# Mutating a minibinder against a DUF982 domain-containing protein

Target, a DUF982 domain-containing protein from the Rhizobium/Agrobacterium group: MTVNLIINGLFDEPIYAGSGRYLVEEIGSVDEALGYMETRAFDENDLIANVTCKALSKCLEGQLPVSAARETFYRMLKKKGLLVEPRTALNDGEFSERDVA

Starting binder: MILESVYIRLNDRYALLFEVLRVDGKVFVILYIEQFDPDSPPDNPAHRSRLIYQVPDEEQGRRLNSIVIEKLARDIDDVDEIREIFVEVVESA

Folding the sequences together gives this model.
């Protein structure tokens, strides 16, 4: 059990979301998903975005399982055409090396 | 192929890895955001995520990475601010 963890809501698998033509964001937690929603500034009348933000917020408050919040976020991205498939997001094998120098 | 790699620990919660990479003839600027659990003494991050931006060539990649490093190499305690600064820099290029 964790108290005051800033990284609450870790996803079991990351989600890749487009942000413009050349930017892809790897989103691996509820916190990061909320940050993505804030940066995109969806229309306040956008029902799907509003439901998604509520689900993510409820998850941080302990009122919704992470898997449910992840699924809600995933479906929103898919419906809005923002979901990027893992093959197009460049796989971890070529991006995972940090042992330079 | 890693063209540039800079690792900076910002504070006890965040560390950033700034990279310029060449993959399949394409060049990318990548920011890795590492988050640490302040309640445990881990040498490894509890979570890591990436922002990936494709650039036209190595020169632009190095230029953008230099700007990104300059703006983010400080004590930032808000992951949303880190993401917004990166996005602003690459989108204004």
């Amino acid at each position: 059990m964790t108290v005051n963890l800033i990284i609450n809501g870790l996803f079991d698998e990351p989600i890749y979301a487009g942000s413009g033509r050349y930017l892809v964001e790897e989103i691996g937690s509820v916190d990061e998903a909320l940050g993505y929603m804030e940066t995109r500034a969806f229309d306040e009348n956008d029902l799907i975005a509003n439901v998604t933000c509520k689900a993510l917020s409820k998850c941080l408050e302990g009122q919704l399982p992470v898997s449910a919040a992840r699924e809600t976020f995933y479906r929103m991205l898919k419906k809005k055409g923002l979901l990027v498939e893992p093959r197009t997001a460049l796989n971890d094998g070529e991006f995972s090396e940090r042992d330079v120098a | 192929m890693i063209l540039e790699s800079v690792y900076i620990r910002l504070n006890d919660r965040y560390a950033l890895l700034f990279e310029v990479l060449r993959v399949d003839g394409k060049v990318f600027v990548i920011l890795y955001i590492e988050q640490f659990d302040p309640d445990s003494p881990p040498d490894n991050p509890a979570h890591r995520s990436r922002l990936i931006y494709q650039v036209p060539d190595e020169e632009q990649g190095r230029r953008l990475n230099s700007i990104v490093i300059e703006k983010l190499a400080r004590d930032i305690d808000d992951v949303d601010e880190i993401r917004e600064i990166f996005v602003e820099v690459v989108e204004s290029a």

All structures and mutation effects described here are computed predictions, not measurements.

## The periphery and the paired strand

Problem 1. Would you expect S5E/L21E/E84R to help this binder engage the target? Binder Ser5 and Leu21 make no steady contact, and Glu84 grazes target Thr39.

Solution. Yes, it should help, and this variant becomes the parent sequence. None of the new residues touches the target steadily, so contacts do not explain the gain.

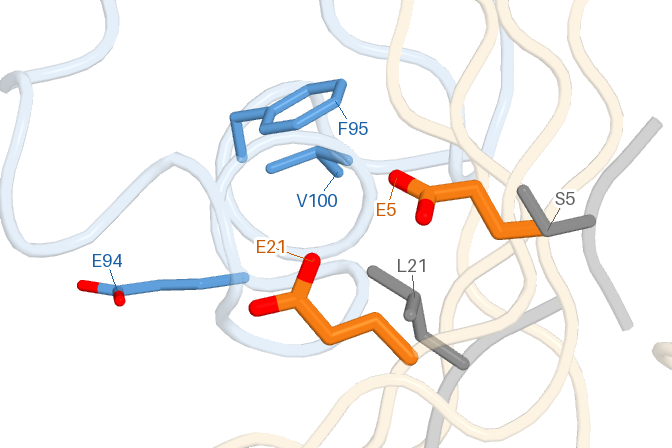
L21E and S5E with target Glu94, Phe95 and Val100, showing old side chains in gray, new ones in orange and target residues in blue. The close-ups each come from a single predicted structure, whose polar contacts are dashed; the text counts only contacts that most of the models share.

Problem 2. Is R50I something I'd regret ordering? On binder strand 4, Arg50 pairs backbones and forms a salt bridge with target Glu26, and hydrogen-bonds to target Tyr16.

Solution. Probably; predicted binding gets far worse, and no reliable pose emerges. Isoleucine retains the backbone groups but cannot replace arginine's polar side-chain contacts, which likely explains the loss.

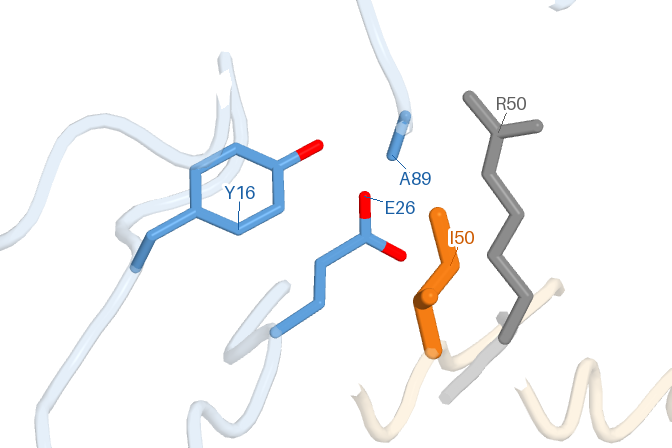
R50I with target Tyr16, Glu26 and Ala89.

Problem 3. Rate D37G/Q54L/R83K: helps, hurts, or neutral? Binder Asp37 grazes target Leu5, Gln54 pairs backbones with target Tyr22, and Arg83 forms a salt bridge with target Glu25.

Solution. Predicted to be neutral, so the parent sequence stays. The pose shifts, and Leu54 keeps the backbone pairing, which needs no glutamine side chain. Lys83 only brushes target Glu25 and Glu32, while binder Gln35 gains contact with target Ile6, perhaps compensating.

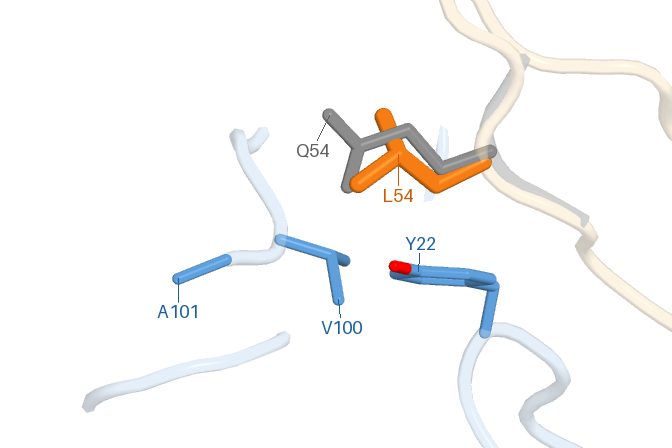
Q54L with target Tyr22, Val100 and Ala101, the old binder overlaid on the new pose.

Problem 4. What does F28W/F86M/V87M do to the modelled strength of the complex? Binder Phe28 rests against target Leu90, while Phe86 and Val87, on helix 2, cover target Leu23.

Solution. It is predicted to weaken it greatly, leaving the pose uncertain. Flexible methionines may fit Leu23 poorly, or tryptophan may be too bulky; the effects cannot be separated.

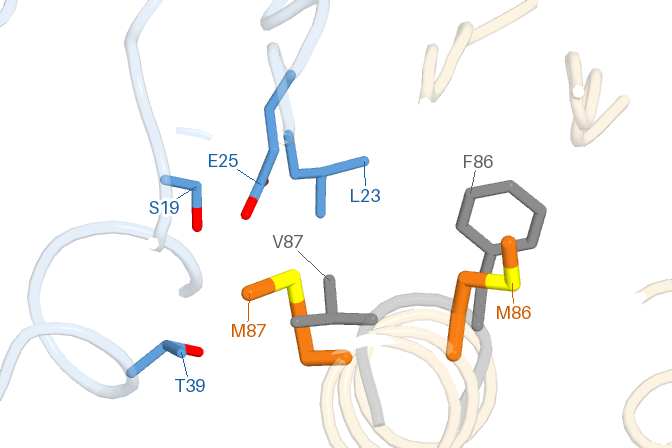
V87M and F86M with target Ser19, Leu23, Glu25 and Thr39.

Problem 5. Classify predicted binding after I52A as increased, decreased, or unchanged. Binder Ile52 pairs backbones with target Val24 and leans on target Leu90.

Solution. Decreased, with no dependable pose. Alanine offers less nonpolar surface and favors strands less than branched isoleucine does, so both packing and pairing may suffer.

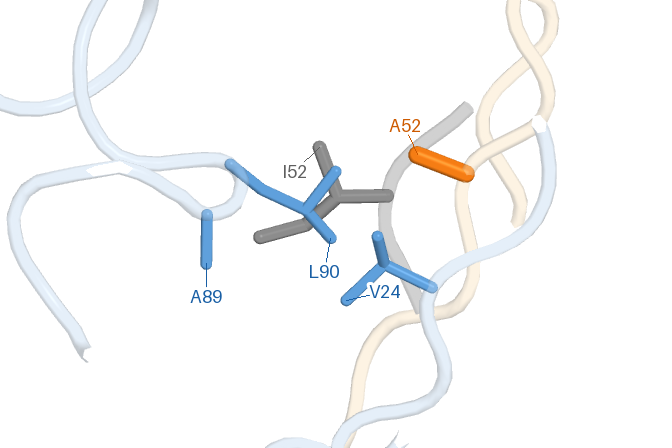
I52A with target Val24, Ala89 and Leu90.

## Around the paired strand

Problem 6. Would you expect D37G to help engagement? Asp37, in a binder loop, just reaches target Leu5.

Solution. No, predicted engagement seems unaffected, and the mutation is not kept. Gly37 brushes Leu5 too, suggesting that the aspartate side chain contributes little.

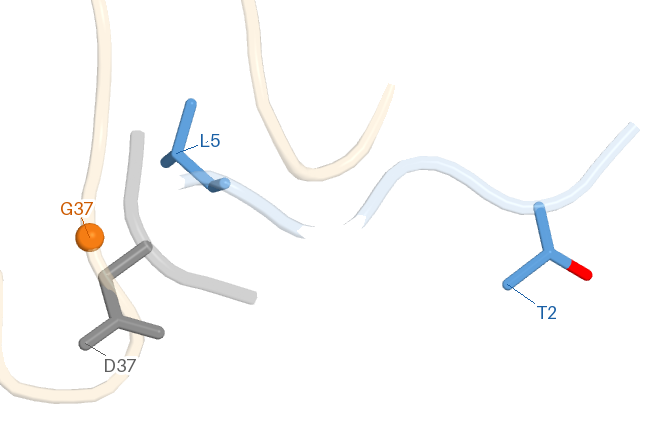
D37G with target Thr2 and Leu5.

Problem 7. Would I regret ordering D37G/R50G/I52R? Besides the loop aspartate, it replaces binder Arg50 and Ile52, which pair with target Glu26 and Val24.

Solution. Probably; modelled binding gets much worse, without a settled pose. D37G alone is neutral, which points to the strand mutations: glycine removes the salt bridge, and arginine puts charge at a nonpolar contact.

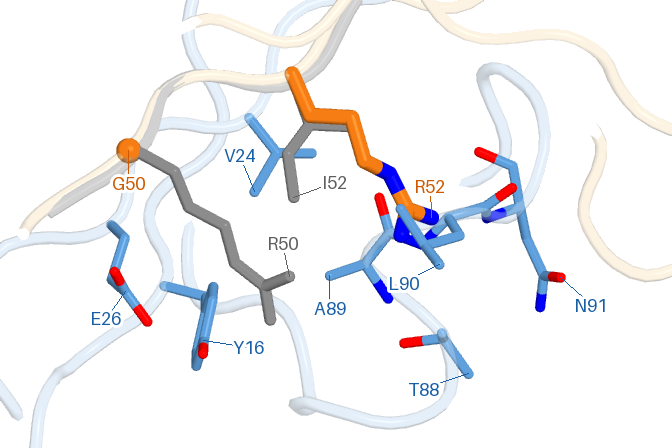
R50G and I52R overlaid on the earlier pose, with target Tyr16, Val24, Glu26 and Leu90.

Problem 8. Rate F28Y: helps, hurts, or neutral? Phe28, on binder strand 3, lies against target Leu90.

Solution. Neutral in the prediction, so Phe28 stays. Tyr28 meets target Phe95 instead. Binder Glu91 gains a hydrogen bond to target Ser19, while Arg50 loses its bond to target Tyr16. Either ring apparently finds a partner here.

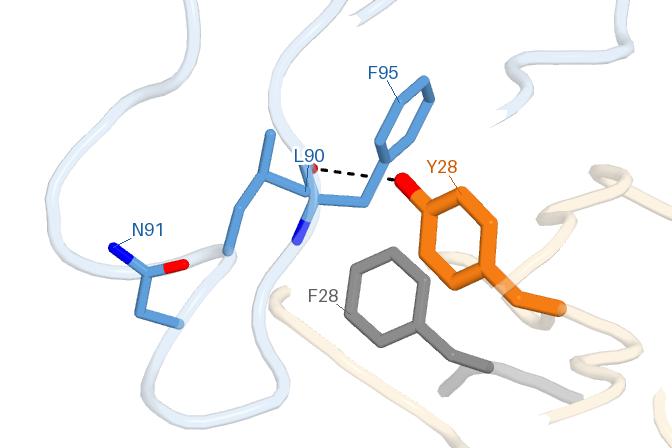
F28Y with target Leu90, Asn91 and Phe95.

Problem 9. What does F28S/L51F/Q54R do to the complex's predicted strength? Binder Phe28, Leu51 and Gln54 touch target Leu90, Glu25 and Tyr22, respectively.

Solution. It should weaken it sharply, and the binder cannot be placed reliably. Losing the ring at 28 or crowding the strand at 51 could be responsible, but no mutation is isolated.

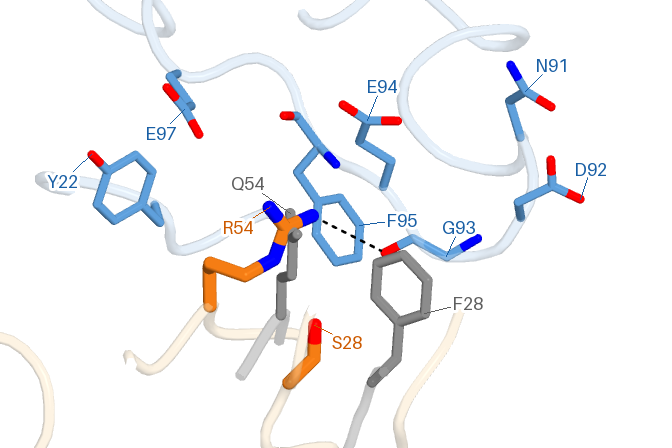
Q54R and F28S with target Tyr22, Asn91 and Phe95.

Problem 10. Is predicted binding increased, decreased, or unchanged by H47K/R50I/I52R? Binder His47 sits against target Ile7, Leu10 and Gly28 and hydrogen-bonds to target Glu32; Arg50 and Ile52 pair with the target's strand.

Solution. Greatly decreased, with no clear pose. R50I is very damaging alone and may suffice, so this variant says little about the other two mutations.

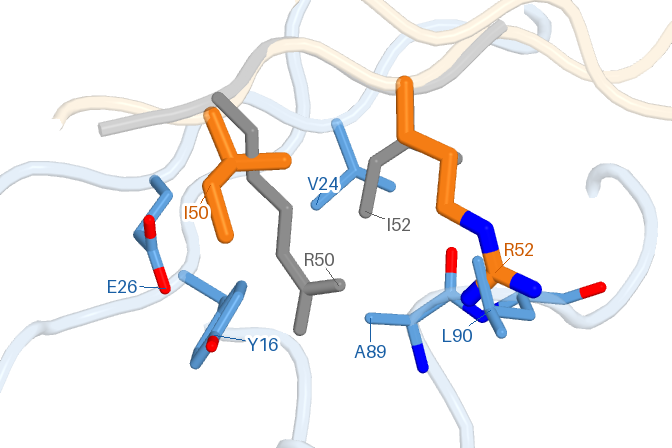
R50I and I52R overlaid on the earlier pose, with target Tyr16, Val24 and Glu26.

## The target's Ile7 patch and C-terminal region

Problem 11. Would you expect K26R/D37G/H47Q to help engagement? Binder Lys26 touches target Asp92, Asp37 skims target Leu5, and His47 covers target Ile7 and Leu10.

Solution. No, it should hinder engagement severely, and the pose is unresolved. Since D37G is neutral alone and K26R preserves charge, suspicion falls on glutamine, which may cover the nonpolar patch less well than a ring.

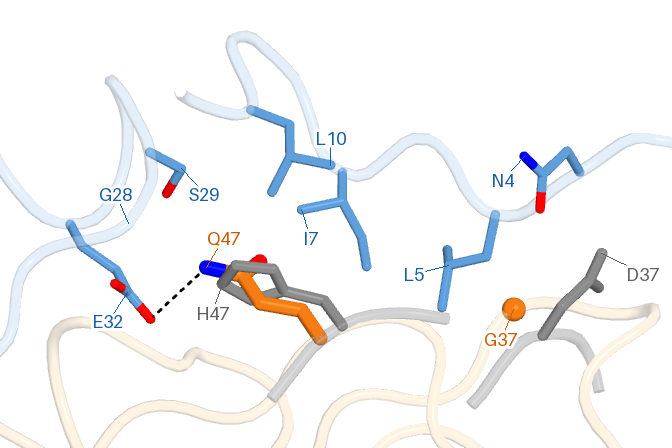
H47Q and D37G with target Leu5, Ile7, Leu10 and Glu32.

Problem 12. Is F28N/Q35N/L51Y an order I'd regret? Binder Phe28, Gln35 and Leu51 contact target Leu90, Ile7 and Glu25, respectively.

Solution. Probably; expected binding falls steeply, and no trustworthy pose remains. Two contact residues shrink and a third grows, and any of these changes might spoil the fit.

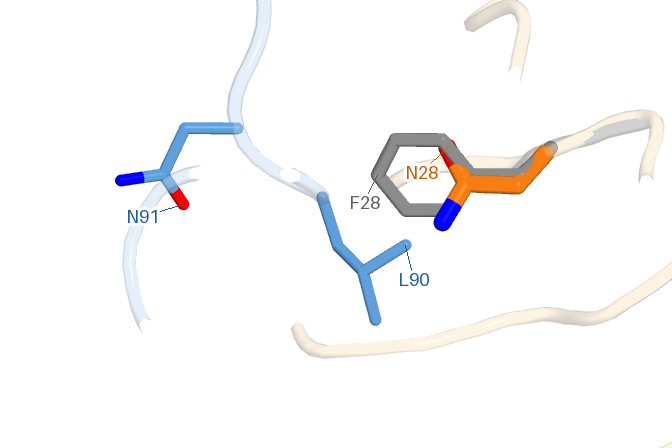
F28N overlaid on the earlier pose, with target Leu90 and Asn91.

Problem 13. Rate R13W/P38Y/H47L: helps, hurts, or neutral? Binder loop residues Arg13 and Pro38 lack steady contacts; His47 covers the target's Ile7 patch and hydrogen-bonds to its Glu32.

Solution. It is predicted to help, and this variant becomes the parent sequence. In a shifted pose, Trp13 meets target Leu5 and Tyr38 meets target Ile6. Leu47 still covers the patch, without the hydrogen bond. Broader nonpolar contact plausibly explains the gain, though no single mutation can take the credit.

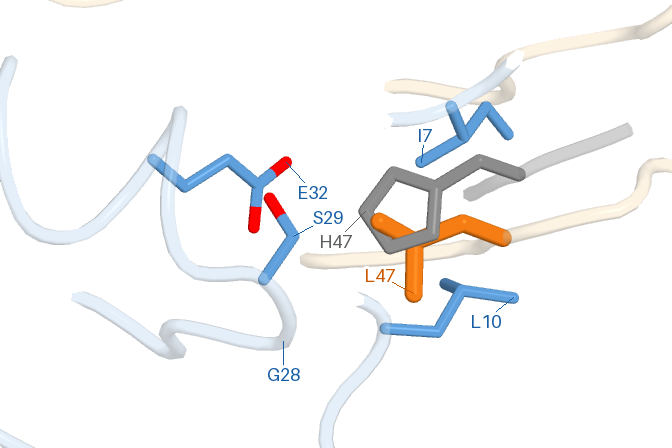
H47L with target Ile7, Leu10, Gly28 and Glu32.

Problem 14. What does F28S/I52R/V55A do to the complex's modelled strength? Binder Phe28 now grazes target Asn91, Ile52 contacts target Val24 and Ala89, and Val55 has no steady partner.

Solution. It is expected to weaken it greatly, with no credible pose. Every variant containing F28S or I52R fares badly, which fits a nonpolar preference at both sites, but neither mutation is tested alone.

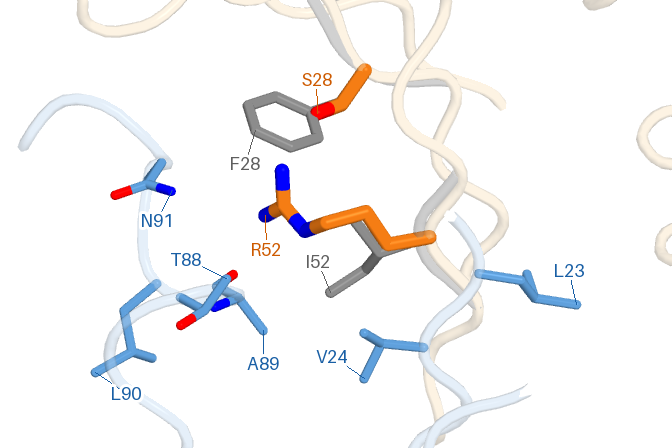
I52R and F28S overlaid on the earlier pose, with target Val24, Ala89 and Asn91.

## Binder helix 2 and strand 4

Problem 15. Classify predicted binding after R83V as increased, decreased, or unchanged. Binder Arg83 now forms salt bridges with target Glu25 and Glu32 and hydrogen-bonds to the backbone of target Glu26.

Solution. Sharply decreased, and the placement becomes uncertain. Short, uncharged valine can make none of these side-chain bonds, probably leaving the acidic cluster without a partner.

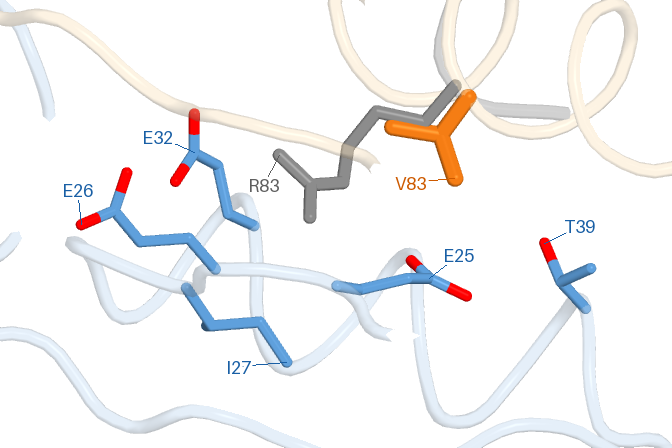
R83V overlaid on the earlier pose, with target Glu25, Glu26 and Glu32.

Problem 16. Would you expect L47K to help engagement? Binder Leu47 nestles against target Ile7, Leu10 and Gly28.

Solution. No, it should hinder engagement badly, and no firm pose is found. Although target Glu32 is nearby, burying lysine's charge on this nonpolar patch is likely costly. Leucine and the usually uncharged histidine would avoid that cost.

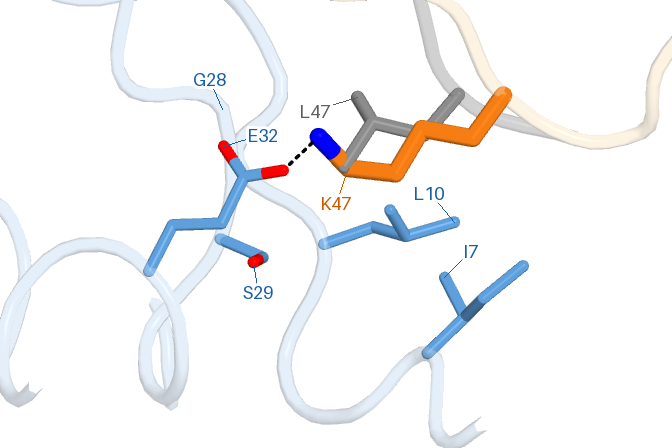
L47K with target Ile7, Leu10, Gly28 and Glu32.

Problem 17. Would I regret ordering D80R? Binder Asp80 touches target Gly35 and lies close to target Glu38.

Solution. No, predicted binding improves greatly, and this variant becomes the parent sequence. Arg80 forms salt bridges with target Asp31 and Glu38 and lies along target Leu34 and Gly35. Binder Arg84 also replaces Val87 against target Thr39. Turning charge repulsion into attraction is the likely reason for the gain.

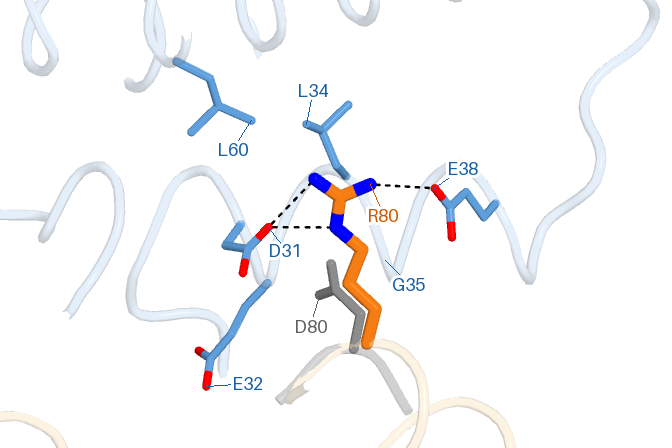
D80R with target Asp31, Leu34, Gly35 and Glu38.

Problem 18. Rate L47N/I67K/R83K: helps, hurts, or neutral? Binder Leu47 covers the target's Ile7 patch, Ile67 makes no steady target contact, and Arg83 bridges target Glu25 and Glu32.

Solution. It is predicted to hurt greatly, leaving no reliable pose. Polar asparagine on the patch is a plausible cause. R83K is tolerated in variant 3, but in a different background, and I67K might disturb the binder's fold.

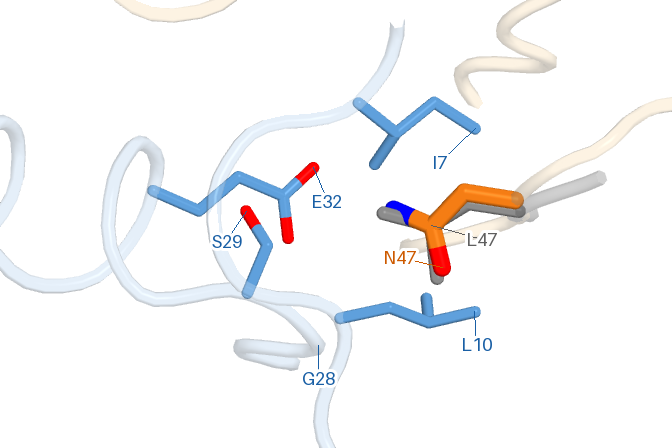
L47N overlaid on the earlier pose, with target Ile7, Leu10 and Gly28.

Problem 19. What does S49Y/R50D/F86V do to the complex's predicted strength? Binder Ser49 hydrogen-bonds to target Glu32, Arg50 forms a salt bridge with target Glu26, and Phe86 covers target Leu23.

Solution. It should weaken it drastically, and the pose is undetermined. Asp50 would probably repel Glu26, though added bulk at 49 and lost bulk at 86 may contribute.

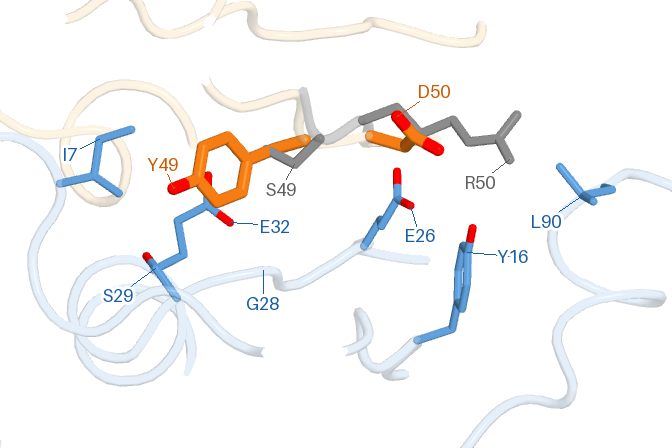
R50D and S49Y overlaid on the earlier pose, with target Tyr16, Glu26 and Glu32.

## The whole interface

The best design is variant 17, which carries S5E/R13W/L21E/P38Y/H47L/D80R/E84R and is predicted to bind far better than the start.

Its sequence: MILEEVYIRLNDWYALLFEVERVDGKVFVILYIEQFDYDSPPDNPALRSRLIYQVPDEEQGRRLNSIVIEKLARDIDDVREIRRIFVEVVESA

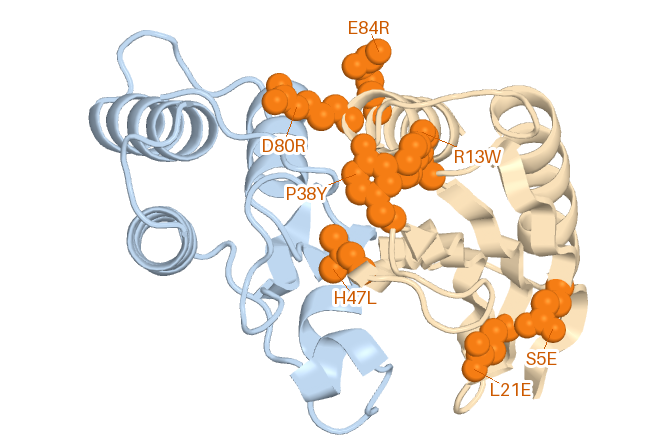
The final complex, with the target pale blue, the binder pale orange and side chains that differ from the start as orange spheres.

The predictions favor a binder strand whose positions 50, 52 and 54 pair with the backbone of target Glu26, Val24 and Tyr22. Position 50 does best with arginine, and 52 prefers isoleucine to alanine. On helix 2, arginines at 80 and 83 suit the target's acidic Asp31, Glu38, Glu25 and Glu32.

Around these contacts, the predictions favor nonpolar cover: binder Leu47 on target Ile7 and Leu10, phenylalanine or tyrosine at 28, and, less certainly, aromatic residues at 13 and 38, with Phe86 and Val87 on target Leu23. They argue against lysine at 47, an acid at 80, trimming Ile52, and trading Arg50 or Arg83 for a short nonpolar side chain.